# A two-helix minibinder on a Methanobacterium histidine kinase domain

The starting design was a 65-residue minibinder that laid two helices against a mostly helical face of its target, a histidine kinase domain-containing protein from Methanobacterium. All structures and effects below come from computational prediction, and real binding may differ.

Target sequence, possibly one domain of the protein: MAMIYEKLYQSPDLTHLNIKSYVESFVSNLFFLYGVETGTIQTQIEVSDIEMGIDTAIPLGLIINELVTNSLKYAFPEGAKEKKLKISLTKNGELFKLEIADNGVGILESELENPKTLGLQLVKNLVNQLNGTMNINVDNGTMVEVLFEELKYKKRI

Starting binder: QNFFSRRTRAAYRAMKEIFKEVGSEEALERVYDWLLDYLEAEGASEEELEELEELFERFRRSFRR

Structure prediction before any mutation:
């Protein structure tokens, strides 16, 4: 009885995803997909031990997919040294801050003006779904910052 | 792999990673419904929606015996 009740009450597992594990696994699978040799990119993943609802985690994963892919595919030309990639997700009050930063060549201004080629339009659309904002800073690499709040749990029925 | 759009493959990755965290078929179906609604709102073609459905069913089969 109590265990069944707890399962039914916790049936909304959809509201309590462990975000640290989610982000770490997502990034690891992207590295595997793009054939990144262990140790060739110094990777720093700093994710708060927080929980997040599925309606927020889905667009978050899509954003991470595009941004990390951009770094892995475009930031480091052949012969680049001391390659670094940072993925950070922190919560400050009700505000989440996602940071994805590399120390690569940086997004070209022509690419910033035409974001289709880097999937940035898709990221903008997803950030809008989160009612968030996105800022891109190009200074010794690319840093993308996404600020958002958790979506209302009952947006979809 | 060259069969599906980039957007659809990213959606597929998100489904897999959420399933790893929750391990629930209910969560998997919720993710799929979310992605369908999202792609429809973005103006996805019927072909792209069918791509997502095919990837979803492939994942369910590989997970289920």
């Amino acid at each position: 009885m109590a265990m069944i009740y707890e399962k039914l009450y916790q049936s909304p597992d959809l509201t309590h995803l462990n975000i640290k594990s989610y982000v770490e696994s997502f990034v690891s699978n992207l590295f595997f997909l793009y054939g990144v040799e262990t140790g060739t990119i110094q990777t720093q993943i700093e994710v708060s031990d927080i929980e997040m609802g599925i309606d927020t985690a889905i667009p978050l994963g899509l954003i991470i997919n595009e941004l990390v892919t951009n770094s892995l595919k475009y930031a480091f030309p052949e012969g680049a040294k001391e390659k670094k990639l940072k993925i950070s997700l922190t919560k400050n009050g009700e505000l989440f801050k996602l940071e994805i930063a590399d120390n690569g060549v940086g997004i070209l201004e022509s690419e910033l003006e035409n974001p289709k080629t880097l999937g940035l339009q898709l990221v903008k659309n997803l950030v809008n779904q989160l009612n968030g904002t996105m800022n891109i800073n190009v200074d010794n690499g690319t840093m993308v910052e996404v600020l958002f709040e958790e979506l209302k749990y009952k947006k979809r029925i | 792999q060259n069969f599906f759009s980039r957007r659809t493959r990213a959606a597929y990755r998100a489904m897999k990673e959420i399933f790893k965290e929750v391990g629930s078929e209910e969560a998997l179906e919720r993710v799929y419904d979310w992605l369908l609604d999202y792609l429809e709102a973005e103006g996805a073609s019927e072909e792209e929606l069918e791509e997502l459905e095919e990837l979803f069913e492939r994942f369910r089969r590989s997970f289920r015996r």

The binder's first helix ran from the target's E66 and K73 past F26 to Y22 and L17. Its second helix covered a hydrophobic patch around the target's I58, P59 and L62, with salt bridges to D55 and R156 nearby. Each mutant was built from, and compared with, the best design so far, called the incumbent.

## The first helix

The first mutant changed R to Y at position 6 and K to Y at position 16. Binder R6 had formed a salt bridge with target E66 but lay near the like-charged K73, while K16 had no lasting contact. Predicted affinity increased, and both mutations were kept. The new Y6 hydrogen-bonded to target K73, and Y16 grazed N29. Relief of charge repulsion may have helped, although the two mutations were not separated.

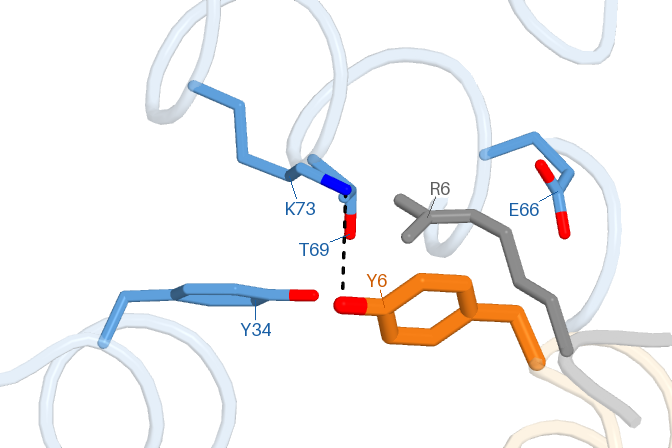
R to Y at position 6 beside target E66, T69 and K73, with the old side chain gray, the new one orange and target residues blue. Only one of the repeated predictions is pictured each time, with dashes for its possible hydrogen bonds; the description keeps to bonds found in a majority of the models.

Next came R to Y at position 13, where the arginine had rested against target F26 and L30 and hydrogen-bonded to N65. Computed binding went down sharply, and the model could not place the binder reliably. A rigid ring may fit poorly where a flexible chain had lain.

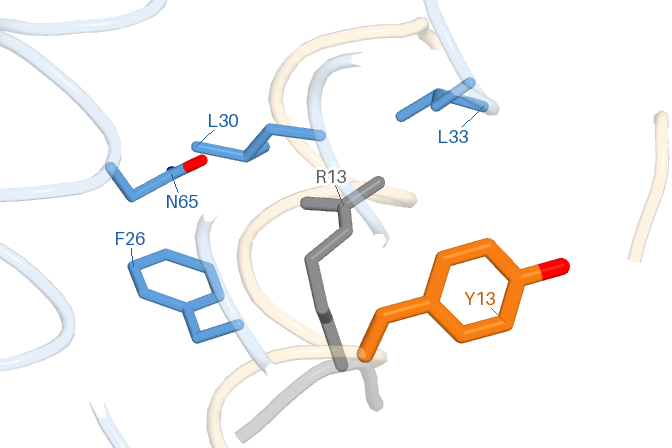
R to Y at position 13, with target F26, L30 and N65.

Another mutant paired A to M at position 10, which touched target N65, with R to I at position 13, beside F26, L30 and N65. It was a far poorer predicted binder, with no dependable placement. Crowding by methionine or loss of the arginine's reach could have been responsible.

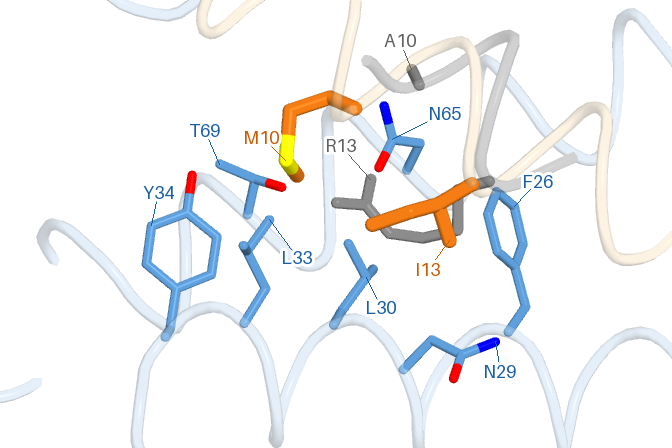
A to M at position 10 and R to I at position 13, near target F26, L30 and N65.

## The loop end and the central patch

Three mutations were then combined: E to L at position 21, D to E at position 33 and W to E at position 34. Binder E21 had touched target L17, S21 and Y22, D33 had paired with R156, and W34 had covered I58, P59 and L62. Predicted binding was much weaker, and the docking was uncertain. Placing a charge on the hydrophobic patch was the likeliest cause.

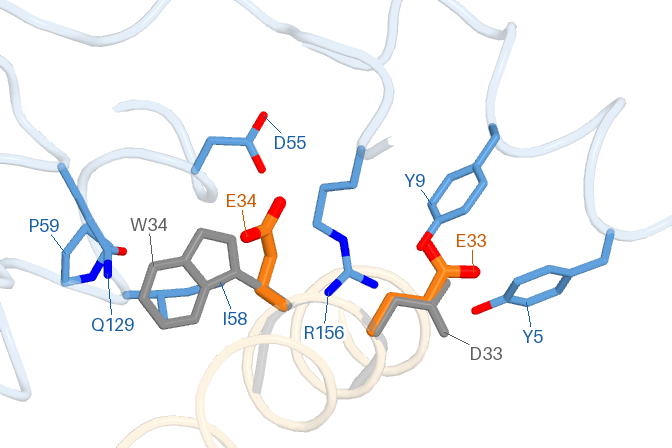
D to E at position 33 and W to E at position 34, laid onto the earlier pose near target I58, P59 and R156.

In the loop between the binder's helices, S to D at position 24 replaced a residue with no persistent target contact. Predicted affinity decreased steeply, and no trustworthy pose emerged. The contacts offered no explanation.

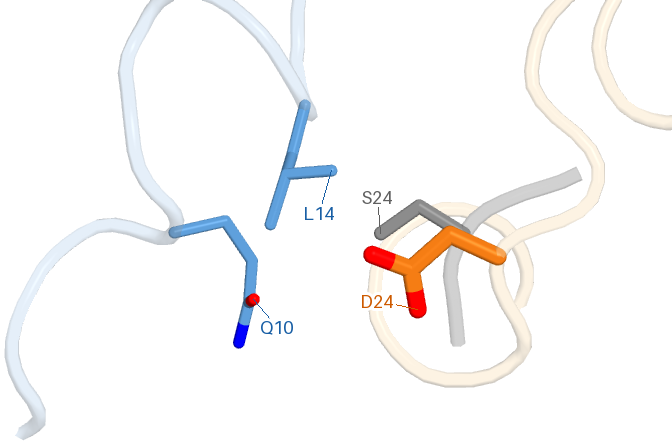
S to D at position 24, with target Q10 and L14.

E to L at position 21 was then tested alone, again replacing the glutamate against target L17, S21 and Y22. This mutant was predicted to bind better and became the incumbent. The leucine lay against L17 and Y22, whose nonpolar surfaces probably suited it better than a carboxylate. Binder V22 and S24 also reached target P12. The result pointed to positions 33 and 34 as the trouble in the earlier triple mutant.

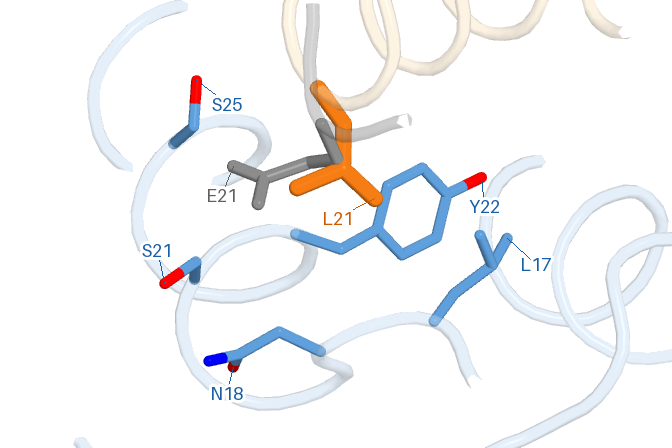
E to L at position 21, with target L17, S21 and Y22.

The next mutant carried A to L at position 14, V to T at position 22 and W to F at position 34. Binder A14 had touched target L62, V22 had touched P12, and W34 had spanned I58, P59 and L62. Computed binding went up, and all three were retained. The leucine met target F26, I58, G61 and L62, and the threonine met target L14 and L17. The phenylalanine kept the tryptophan's partners and added L126 and Q129. Fuller hydrophobic packing was a plausible reason, but no single mutation could be credited.

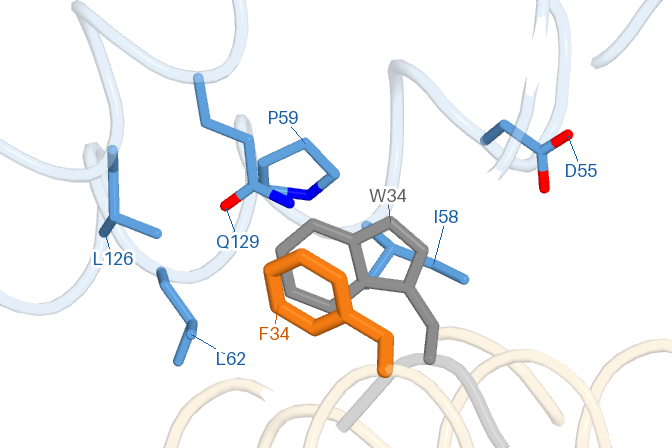
W to F at position 34, with target I58, P59, L62, L126 and Q129.

F to Y at position 34 was combined with E to D at position 42. The phenylalanine had occupied the patch just described, and the glutamate had hydrogen-bonded to target N125. Predicted binding was essentially unchanged, so the incumbent stayed. The tyrosine gained a hydrogen bond to target Q129 but lost L62 and L126, while the aspartate only brushed L122. Gains and losses may have cancelled.

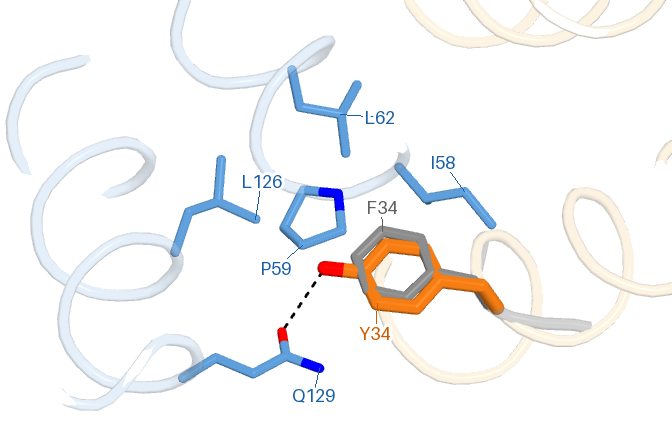
F to Y at position 34, with target I58, P59, L62 and Q129.

A further mutant changed L to K at position 14, E to I at position 26 and E to H at position 42. Binder L14 had nestled among target F26, I58, G61 and L62, while E26 touched target L14 and E42 bonded to N125. It was predicted to bind far worse and had no reliable pose. Burying a lysine among nonpolar residues was probably costly, though the other mutations may have contributed.

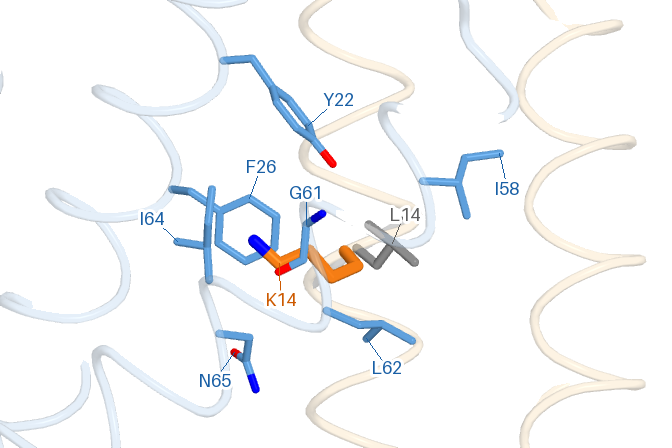
L to K at position 14, laid onto the earlier pose among target F26, I58, G61 and L62.

## The polar margins

E to D at position 17, R to E at position 30 and L to N at position 36 came together. Binder E17 had lain along target Y22, S25 and F26, hydrogen-bonding to S25 and N29. Binder R30 had touched I54 and paired with D55, and L36 had no regular partner. Computed binding fell heavily, leaving the arrangement uncertain. The shorter acid may have missed its hydrogen bonds, and a glutamate facing D55 would be expected to repel it.

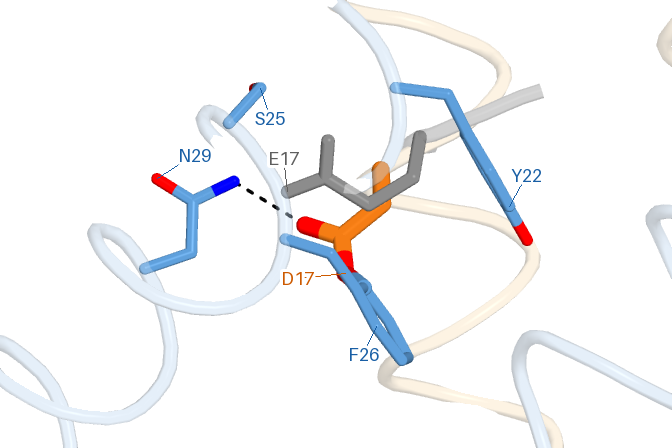
E to D at position 17, with target Y22, S25, F26 and N29.

S to D at position 24 was applied to the current incumbent, in which the serine touched target P12. Predicted binding was much weaker. The aspartate only skimmed target T15, and binder L21, T22 and E26 lost contacts with target L17 or L14. Both tests of this mutation were consistent with aspartate disturbing the loop.

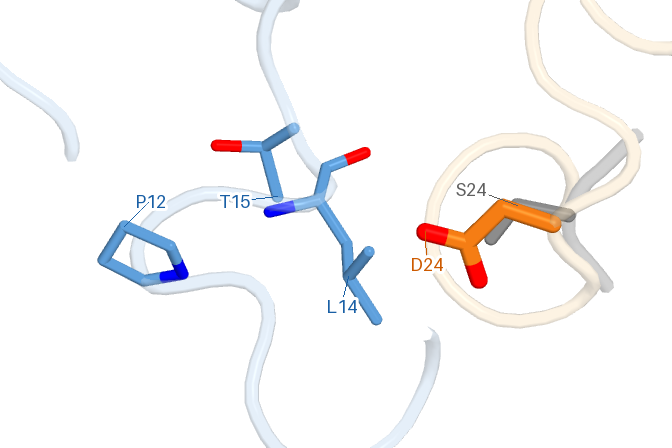
S to D at position 24, with target P12, L14 and T15.

## The second helix

F to M at position 34 replaced the ring lying against target I58, P59, L62, L126 and Q129. Predicted affinity decreased. Methionine kept only I58 from that set and added D55, suggesting that a broad aromatic face covered the patch better than a flexible chain.

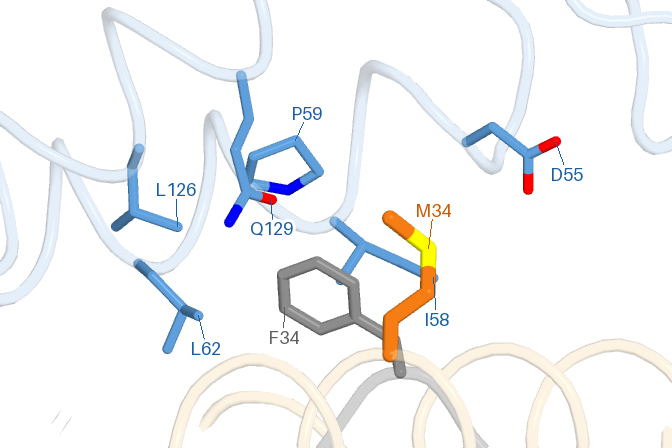
F to M at position 34, with target D55, I58, P59 and L62.

E to I at position 42 removed the glutamate that hydrogen-bonded to target N125. The mutant was a better predicted binder and took over as incumbent. Isoleucine settled against target L122, and binder R7 gained contact with L122 and a salt bridge to E66. A nonpolar neighbor probably suited that leucine, although the change at R7 may also have mattered.

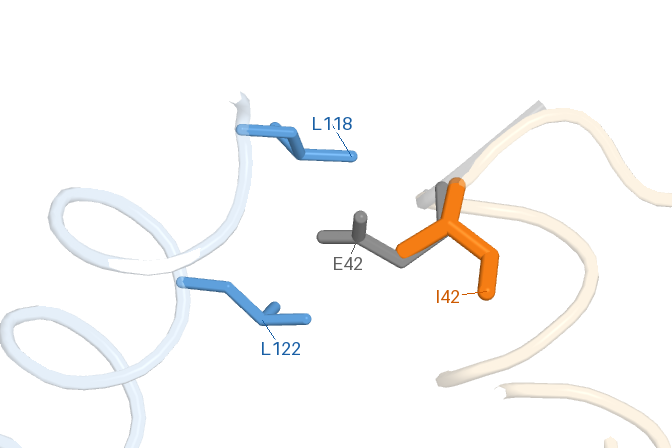
E to I at position 42 near target L118 and L122, with the old binder laid onto the new pose.

## Around the arginines of the first helix

R to H at position 13 altered a side chain that now rested on target F26 and N29. Computed binding went down. Histidine touched N29 and L33 but not F26, and binder Y6 moved from target E66 and T69 to target Y34. The shorter side chain may have let the helix shift.

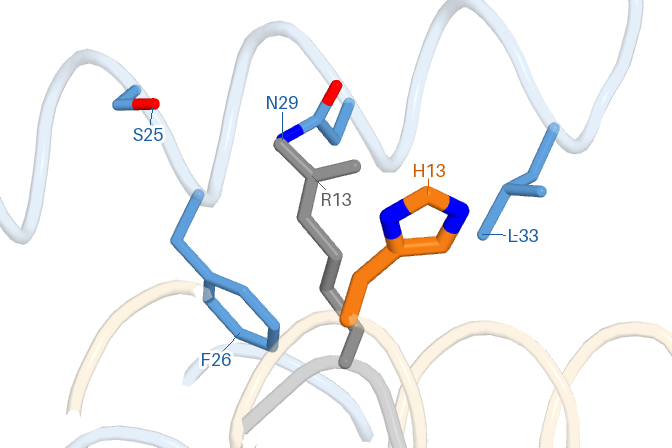
R to H at position 13, with target F26, N29 and L33.

R to M at position 9 changed a residue with no sustained target contact. Predicted binding was weaker. Methionine found no partner either, but binder R7 lost its contacts with target E66 and L122, so the effect was probably indirect.

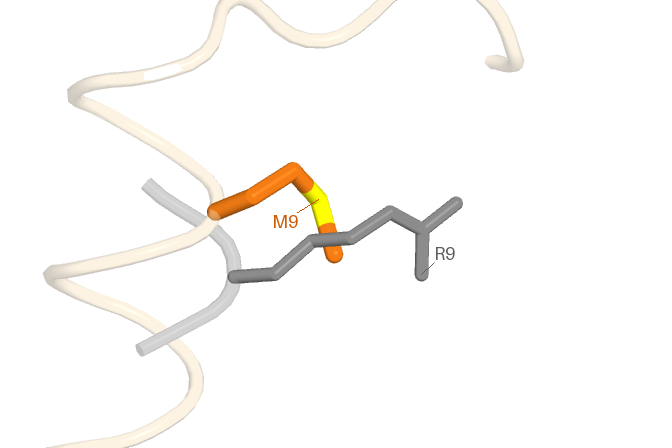
R to M at position 9, with no target residue close enough to be drawn.

F to E at position 3, which had no stable contact, accompanied R to M at position 13, against target F26 and N29. Predicted affinity stayed about level, and neither mutation was kept. The glutamate remained unengaged. Methionine preserved the arginine's contacts and added target L33, perhaps offsetting binder Y6's loss of E66 and T69.

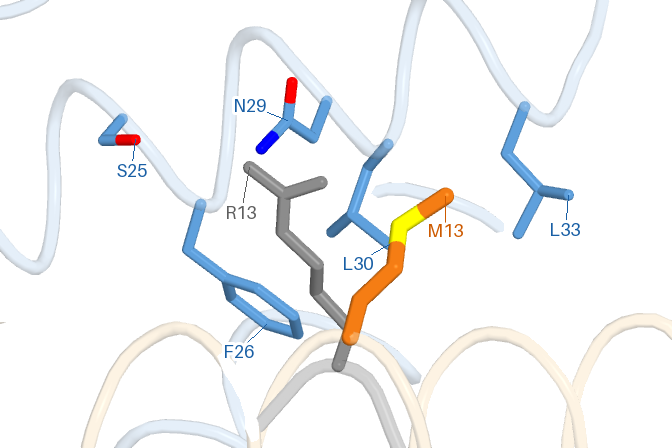
R to M at position 13, with target F26, N29 and L33.

## The two helix faces

Another mutant combined A to V at position 27, F to M at position 34 and Y to A at position 38. Binder A27 had touched target L14, F34 had covered I58, P59 and L62, and Y38 had lain on L62 and L122. It was a much poorer predicted binder and could not be docked with confidence. Removing both rings probably left the hydrophobic patch poorly covered, while the valine's role was unresolved.

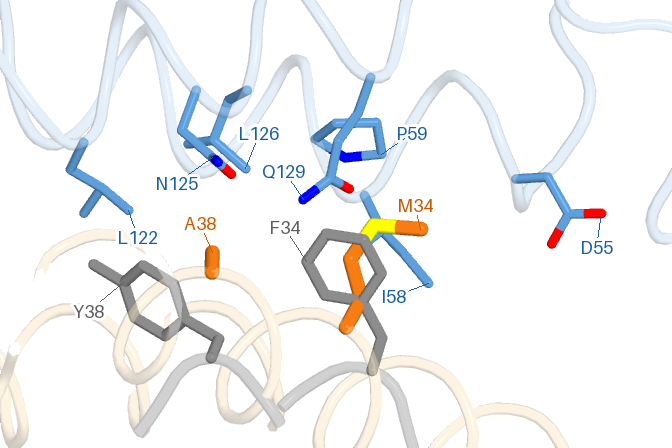
F to M at position 34 and Y to A at position 38, with target I58, P59 and L122.

R to M at position 13 was also made alone, replacing the arginine against target F26 and N29. This mutant was predicted to bind worse. Methionine kept those partners and added L30, but binder R7 lost E66 and L122. The glutamate at position 3 may have compensated in the earlier pair, though it made no contact that would explain this.

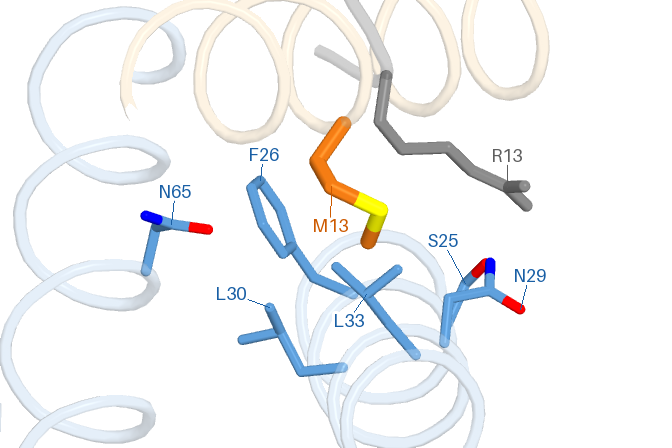
R to M at position 13, with target F26, N29 and L30.

## What the target favors

The best design overall was the incumbent formed by E to I at position 42. It carried Y6, L14, Y16, L21, T22, F34 and I42 as its changes from the start. Its predicted binding was far stronger, and its interface was modelled with confidence.

Final binder: QNFFSYRTRAAYRLMYEIFKLTGSEEALERVYDFLLDYLEAIGASEEELEELEELFERFRRSFRR

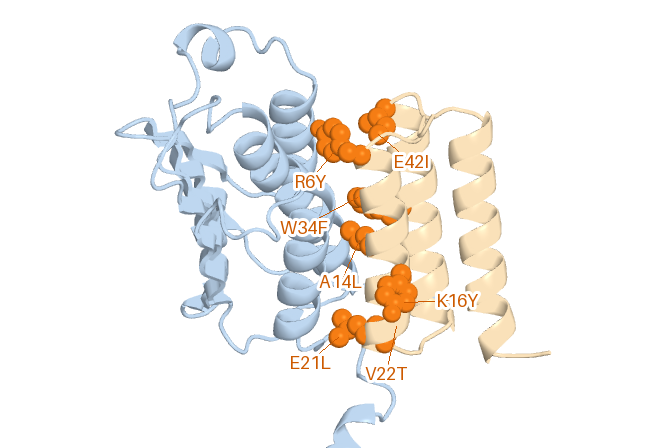
The final complex, with the target pale blue, the binder pale orange and side chains that differ from the start as orange spheres.

The predictions favored a hydrophobic center over target I58, P59 and L62, supplied by leucine at binder position 14 and aromatic rings at 34 and 38. They also favored aliphatic side chains at either end: leucine at 21 against target L17 and Y22, and isoleucine at 42 against L122. The evidence was firmest for these last two, each tested alone.

Around that center, the best design used binder Y6 and R7 at target E66, binder E17 at S25, and binder R30 at D55. Arginine at position 13, against target F26 and N29, outperformed every replacement tested alone.

The predictions argued against aspartate at binder position 24, methionine at 9 or 34, and tyrosine, histidine or methionine at 13. On evidence from combined mutations only, they also disfavored charges at 14 or 34, a shorter acid at 17, an acid at 30 and loss of the ring at 38.